A phenylalanine in a loop beside a run of strands marks this site on the DUF2599 domain-containing protein from an unclassified Exiguobacterium. The binder is a 65-residue minibinder. All structures and effects on binding here are computed estimates, and none has been tested by experiment.

Target sequence: MLLEGSRIIHEDGEYKIVNEKGEVEVFIGSPWAKDSNGNEVETYYEIKDQQLIQHIDYEGTDYPLVADPLFCSDTIDNTASKYTDSNTFSVYPRTCARTYITASYTLGGALLGVFGSTAIGKQMWSEVVADASYQATSTANRPKLKDQFICHAVNPTTIWKSSWNLDTNRPDVSLLDTYKALCNPDY

Starting binder: MDSRTISIKYELSGNEITAIVYHRDRRVLTIVSSRDGGVRVEISEDLKDEDLKDLDGKLFIVRLR

Here is the predicted structure of the unmutated complex.
């Protein structure tokens, strides 16, 4: 049973569980199923009486079938995320969040300007800013850290780094210039 | 009801994800996975020999994380 007041929604092609305030509690990956040969099997979600039901319609003989739904409720590991020196805040996104992004979007510069407005981008950043160590960051440095965060999420060369290192001692440049510098702009 | 239709009802509760697998609208398996890595599988006690025969050779793998 879902948490009291939580509901499952399907909006803008995405499945989510939201609380009474409309905040996303769980990101749900698109449904999938495969046969024993790795071939895609027709499947879809139904939301019925606030239950998530996956239907698999398979006429083949290549058993077993595999379904591995993605449920992502904690997008940032806040127990690990911290300043690793006086100038670098290291963020540790959970595997489920990185998987959700790569399955939901085409990575690259086209995502750069829109990622921060996506539900997953907002949720991940809200989890970063909730960290007490992050809250000690001066207000002047916060926009460049957010730009570096967005850059790591949308760039295929950085999304899977073990930590996303956000540096206060880098110049305050545009999001695009941050991206062109592979998330590490220099003076 | 399509006899080939498989449905999986997912329930999330605290540290656990439960997948209840149905075949022909009958519960056949319950899989409970915890964040701590424990996995428990329960086959329905109410299955008749006819239902078990239909399941023979059909193995579902549901990885819950």
């Amino acid at each position: 049973m879902l948490l009291e007041g939580s509901r499952i929604i399907h909006e803008d092609g995405e499945y989510k569980i939201v609380n009474e305030k409309g905040e996303v509690e769980v990101f749900i990956g698109s449904p999938w199923a495969k046969d024993s040969n790795g071939n895609e099997v027709e499947t879809y979600y139904e939301i019925k009486d606030q239950q998530l039901i996956q239907h698999i319609d398979y006429e083949g003989t290549d058993y077993p079938l595999v379904a591995d739904p993605l449920f992502c409720s904690d997008t940032i590991d806040n127990t690990a995320s911290k300043y690793t020196d006086s100038n670098t805040f290291s963020v540790y996104p959970r595997t489920c969040a990185r998987t959700y992004i790569t399955a939901s979007y085409t990575l690259g510069g086209a995502l750069l300007g829109v990622f921060g407005s996506t539900a997953i981008g907002k949720q991940m950043w809200s989890e970063v800013v909730a960290d007490a160590s992050y809250q000690a960051t001066s207000t002047a440095n916060r926009p460049k850290l957010k730009d570096q965060f967005i850059c790591h999420a949308v760039n295929p060369t950085t999304i899977w780094k073990s930590s996303w290192n956000l540096d206060t001692n880098r110049p305050d440049v545009s999001l695009l210039d941050t991206y062109k510098a592979l998330c590490n702009p220099d003076y | 009801m399509d006899s080939r239709t498989i449905s999986i009802k997912y329930e999330l509760s605290g540290n656990e994800i439960t997948a209840i697998v149905y075949h022909r609208d009958r519960r056949v398996l319950t899989i409970v996975s915890s964040r701590d890595g424990g996995v428990r599988v329960e086959i329905s006690e109410d299955l008749k020999d006819e239902d078990l025969k239909d399941l023979d050779g059909k193995l579902f793998i549901v990885r819950l994380r």

That phenylalanine is the target's F71, and binder residues Y10, L12 and I17 rest against it. The binder's first strand pairs, backbone to backbone, with the target's L52, Q54 and I56. Replacements are always in the binder, and the residues they touch belong to the target.

The first round is E11Y+I61V+R63L. E11, in the first strand, only grazes M1, while I61 and R63 lightly brush the target's A67 to P69. The variant scores above the start and becomes the current lead. Y11 packs against M1 and hydrogen-bonds to Q51, whereas V61 and L63 stay peripheral. The tyrosine is a plausible contributor, though it is not tested alone.

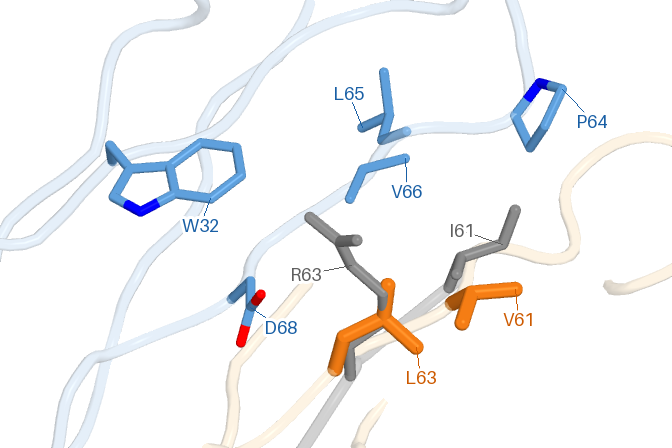
R63L and I61V near target P64, L65, V66 and D68, with old side chains gray, new ones orange and target residues blue. Throughout, dashed lines are the polar contacts of just the one model drawn; the text goes by what most predictions agree on, which may be fewer bonds.

Next comes S3A+Y10F. S3 has no stable partner, while Y10 lies against L52, Q54, P69 and F71 and hydrogen-bonds to Q54. The predicted effect is negative. F10 keeps the packing but lacks the hydroxyl, so the missing bond to Q54 may matter. Binder R4 also loses its salt bridge to E59.

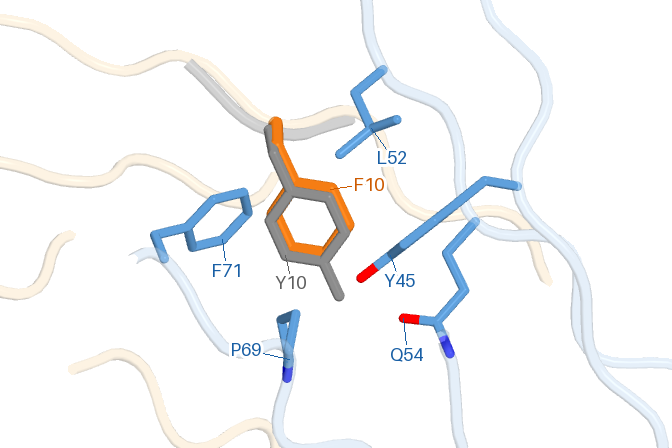
Y10F among target Y45, L52, Q54, P69 and F71.

I8V+Y10K+L64V changes the same tyrosine, along with I8, which pairs with Q54, and L64, whose backbone bonds to D68. It scores far below the current lead. No reliable binding arrangement emerges; lysine is probably a poor substitute for a ring in this largely nonpolar patch.

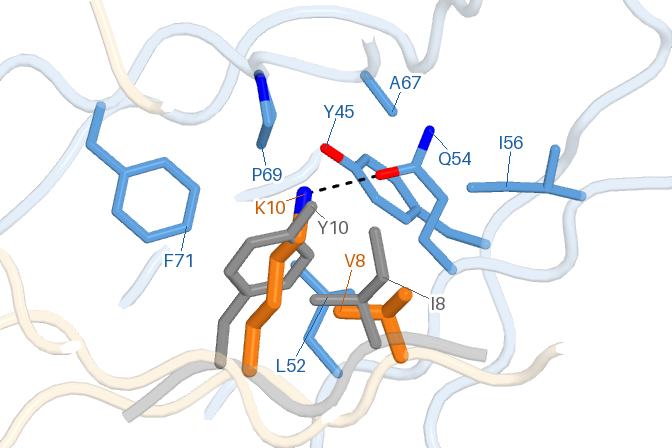
Y10K and I8V with target L52, Q54, I56, P69 and F71.

In L12S+L59E, the first leucine covers V26 and F71, and the second, in the fifth strand, skims P64 and L65. The pair scores below the current lead. E59 of the binder gains contacts with P64 and L65, but S12 leaves its hydrophobic partners, which may outweigh that gain.

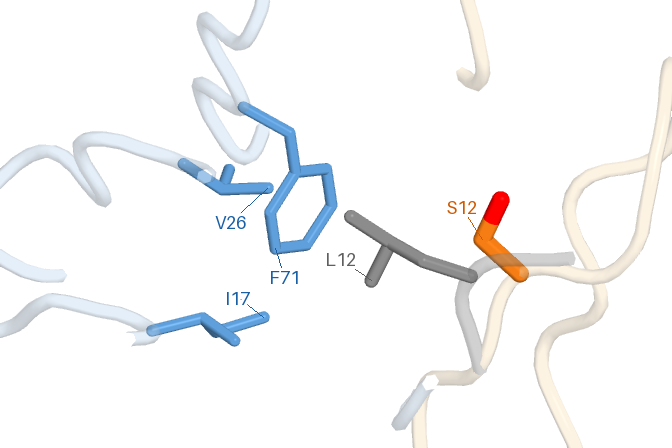
L12S beside target I17, V26 and F71.

R4H+Y11K+D51E alters R4, salt-bridged to target E59, Y11, which meets M1 and Q51, and a helix residue with no lasting contact. The predicted effect is neutral, and the current lead stays. H4 and K11 only graze the target, and E51 finds no partner, suggesting that neither the salt bridge nor the Y11 contacts are essential.

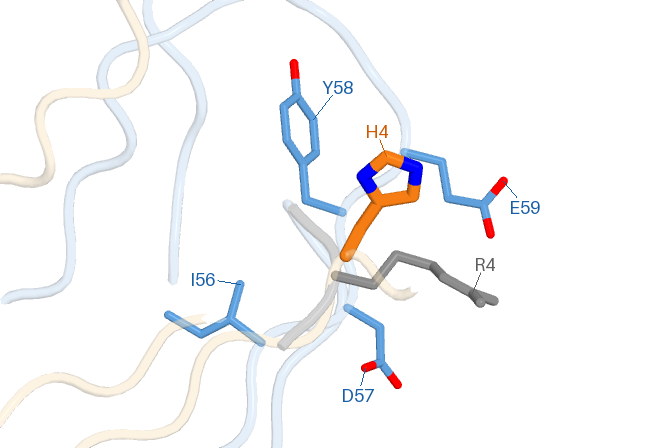
R4H near target I56, D57, Y58 and E59.

L12Y+R65I returns to the leucine on V26 and F71, and changes a loop arginine that just brushes F71. Here the predicted effect is negative. Y12 packs on the target's I17 and V26 and bonds to S73, while I65 remains marginal. Position 12 again loses F71, which the new contacts may not make up for.

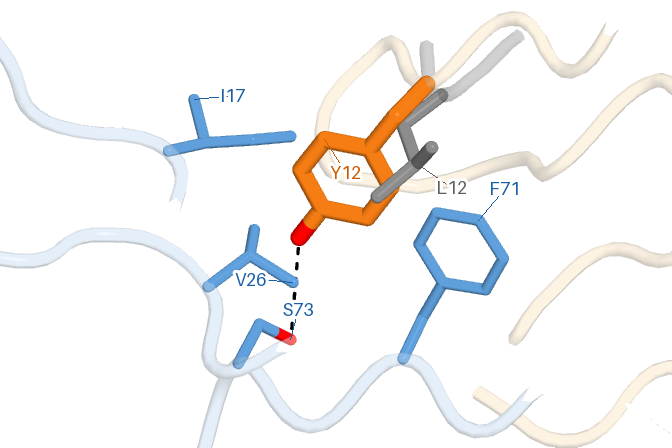
L12Y with target I17, V26, F71 and S73.

R4I+L64H replaces the arginine paired with target E59 and the leucine whose backbone bonds to D68. This variant scores above the current lead and takes its place. I4 packs against Y63 and L65 and makes a backbone bond to Y58, binder S3 settles against E59, and H64 makes only slight contact. Longer strand pairing and nonpolar burial plausibly beat an exposed salt bridge, though H64 may contribute.

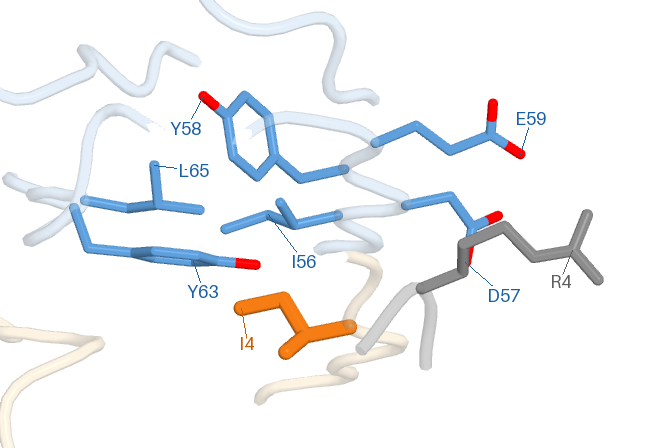
R4I among target Y58, E59, Y63 and L65.

With S3E+V62E, the residues in question are S3, against target E59, and V62, which pairs with A67 and rests on D68. The result is far below the current lead. Those contacts persist, but each glutamate now sits near an acidic side chain, so charge repulsion is a likely cost.

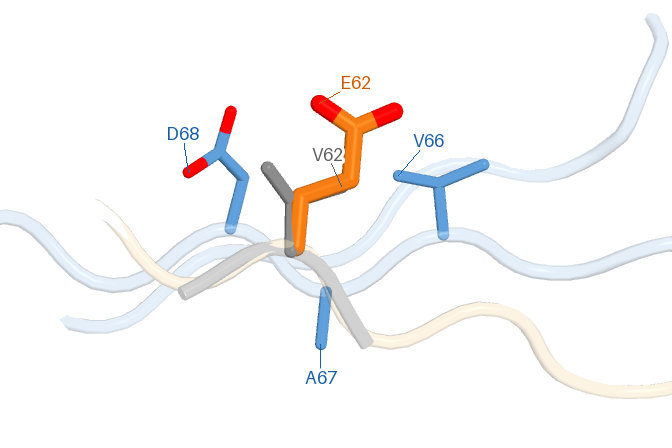
V62E beside target V66, A67 and D68.

D2K+I6L+F60N touches three backbone pairings: D2 with G60, I6 with I56, and F60 with L65 and A67. The F60 ring also covers P64 and V66. The predicted effect is strongly negative. L6 and N60 keep their backbone bonds, but N60 loses P64 and K2 trades G60 for Y63. Both lost packing and the altered strand end could be responsible.

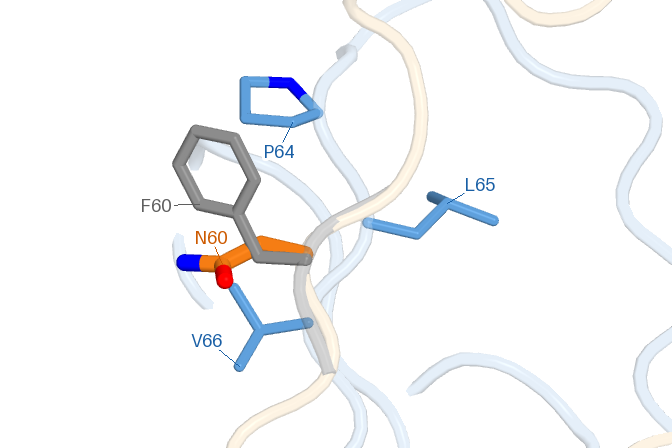
F60N with target P64, L65 and V66.

D2K+G57R+K58L involves D2, bonded to G60, a loop glycine skimming Y63 and P64, and K58, which packs on Y63 and pairs with L65. It scores below the current lead. R57 reaches Y63, but K2 and L58 give up their backbone bonds, perhaps loosening both binder strands.

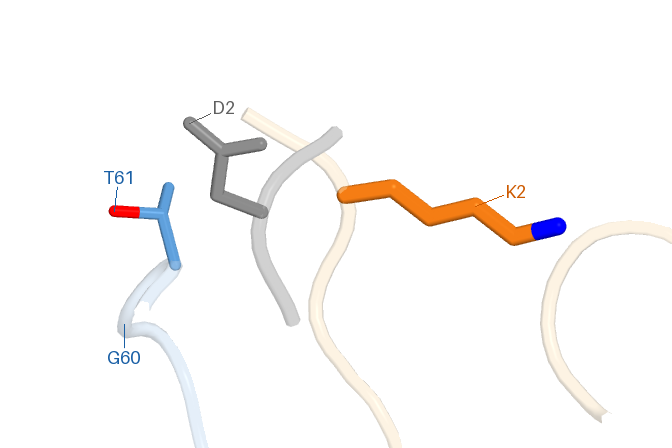
D2K near target G60 and T61.

I4R+V62I changes the isoleucine on Y58, Y63 and L65, and the valine on A67 and D68. A large negative effect is predicted. I62 keeps its contacts and adds V66, while R4 loses the Y58 bond and the nonpolar packing. This supports isoleucine at position 4, although extra bulk at 62 could also hurt.

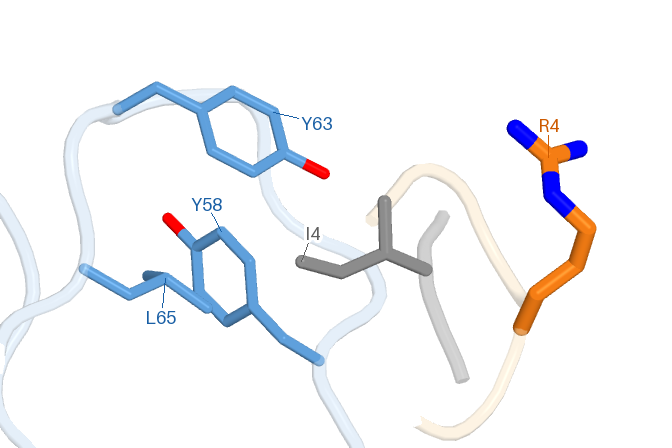
I4R with target Y58, Y63 and L65.

In S3D+I8L, S3 lies against target E59 and I8 pairs with Q54. The variant scores far below the current lead. D3 retains its contact and L8 even adds packing on Q54 and I56, so the contacts explain little. An acid beside E59, or leucine's weaker preference for strands, might be at fault.

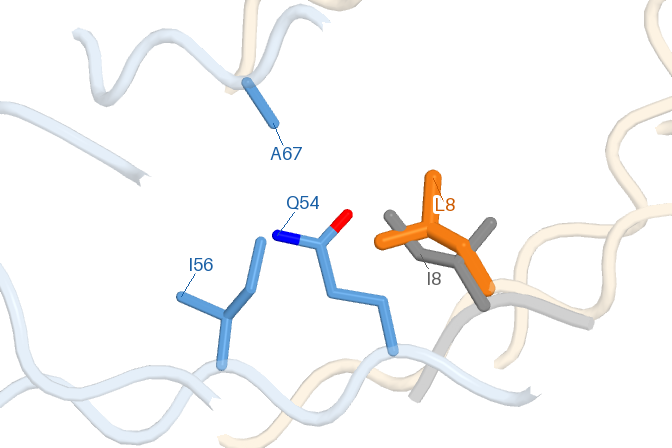
I8L beside target Q54, I56 and A67.

D2V+L59K+F60K replaces D2, bonded to G60, L59, packed on L65, and F60, which spans P64 to A67. The predicted effect is sharply negative. The binder shifts, V2 loses G60, neither lysine holds a contact, and binder K58 and V62 lose their backbone pairing. Charging two adjacent hydrophobic positions probably dislodges the fifth strand.

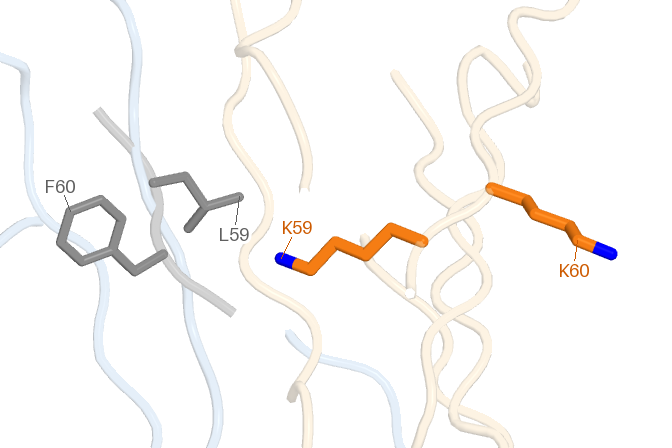
F60K and L59K, with the old binder laid onto the new pose and no target residue close enough to draw.

Y10A+R65K alters Y10, now nestled among Y45, Q54, P69 and F71, and R65, now hydrogen-bonded to S73. It scores far below the current lead. As with lysine at position 10, no dependable pose is found, which points to the ring as an anchor, though both trials carry other replacements.

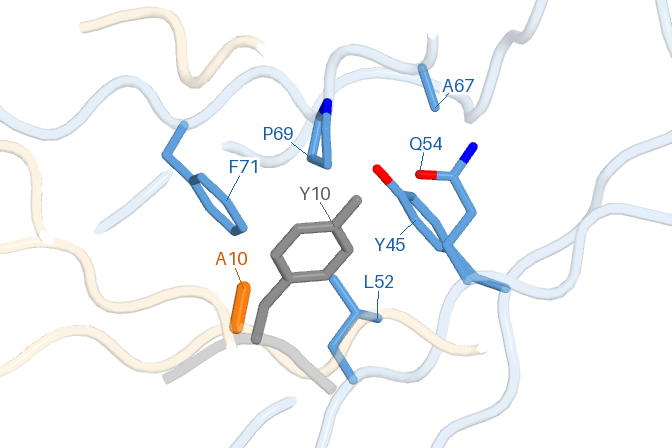
Y10A among target Y45, L52, Q54, P69 and F71.

I17L+G57R changes the binder's second-strand isoleucine, which packs on F71, and the glycine near Y63 and P64. The predicted effect is again strongly negative. L17 still meets F71 and R57 remains peripheral, so the contacts offer no explanation. The cost may lie in the binder's own fold.

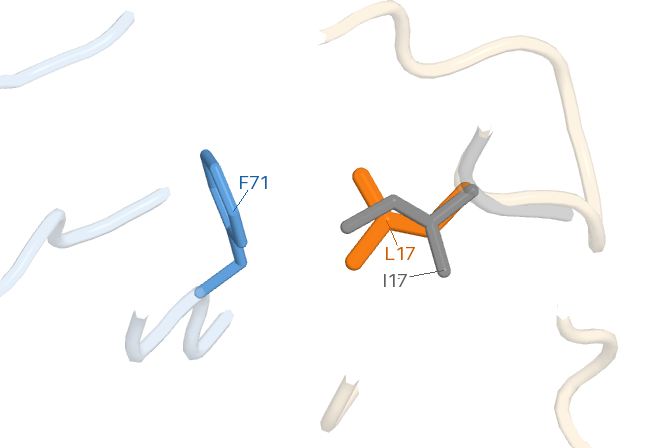
I17L against target F71.

H23D+F60V+V62E combines a histidine without a regular partner with the two fifth-strand residues that pair along L65 to A67. The score falls far below the current lead. D23 stays unengaged, V60 keeps P64 and V66 but loses its backbone bonds, and E62 detaches. The strand appears to peel away, possibly with D68 repelling the glutamate.

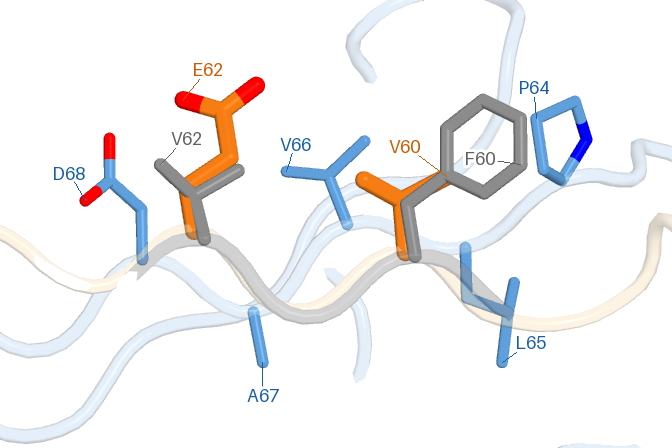
F60V and V62E along target P64, L65, V66, A67 and D68.

L12K+V62T replaces the leucine on V26 and F71 and the valine on A67 and D68. Its predicted effect is large and negative. T62 keeps the valine's contacts, and K12 packs on the target's I17 and V26 and forms a salt bridge with E25. Like serine and tyrosine, however, lysine leaves F71, a likely part of the penalty.

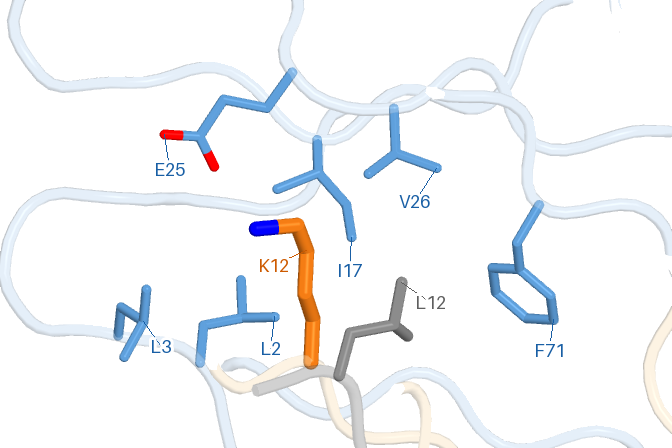
L12K with target I17, E25, V26 and F71.

The best design overall comes from round seven and carries R4I+E11Y+I61V+R63L+L64H. It scores far above the start, with a confidently predicted interface.

Final binder: MDSITISIKYYLSGNEITAIVYHRDRRVLTIVSSRDGGVRVEISEDLKDEDLKDLDGKLFVVLHR

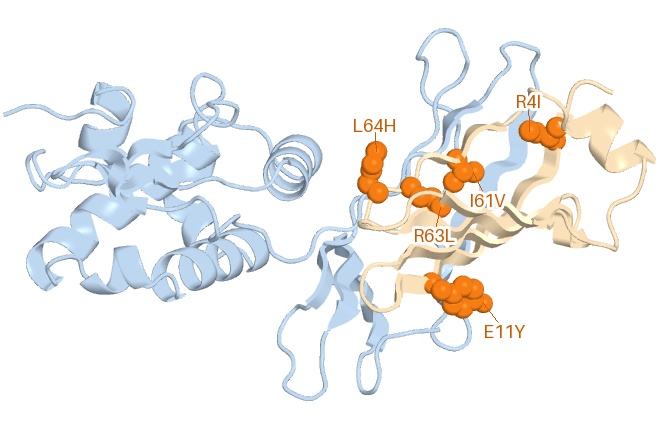
The whole final complex, with the target pale blue, the binder pale orange and side chains that differ from the start as orange spheres.

The predictions favor a binder that pairs with two stretches of target backbone: positions 2, 4, 6, 8 and 10 along G60 to L52, and positions 58, 60 and 62 along L65 to A67. Tyrosine suits position 10, offering a ring to P69 and F71 and a hydroxyl to Q54, while leucine at 12 and isoleucine at 17 complete the cover on F71. Isoleucine fits position 4 against Y63 and L65, with phenylalanine at 60 over P64 and V66, and valine at 62. Position 11 appears more tolerant.

Since the replacements came in groups, these preferences are inferences. The models argue against acids facing target E59 or D68, lysines at the hydrophobic positions, and trading nonpolar packing or backbone pairing for a salt bridge. Even isoleucine-to-leucine swaps in the binder's strands appear only in variants predicted to bind much more weakly.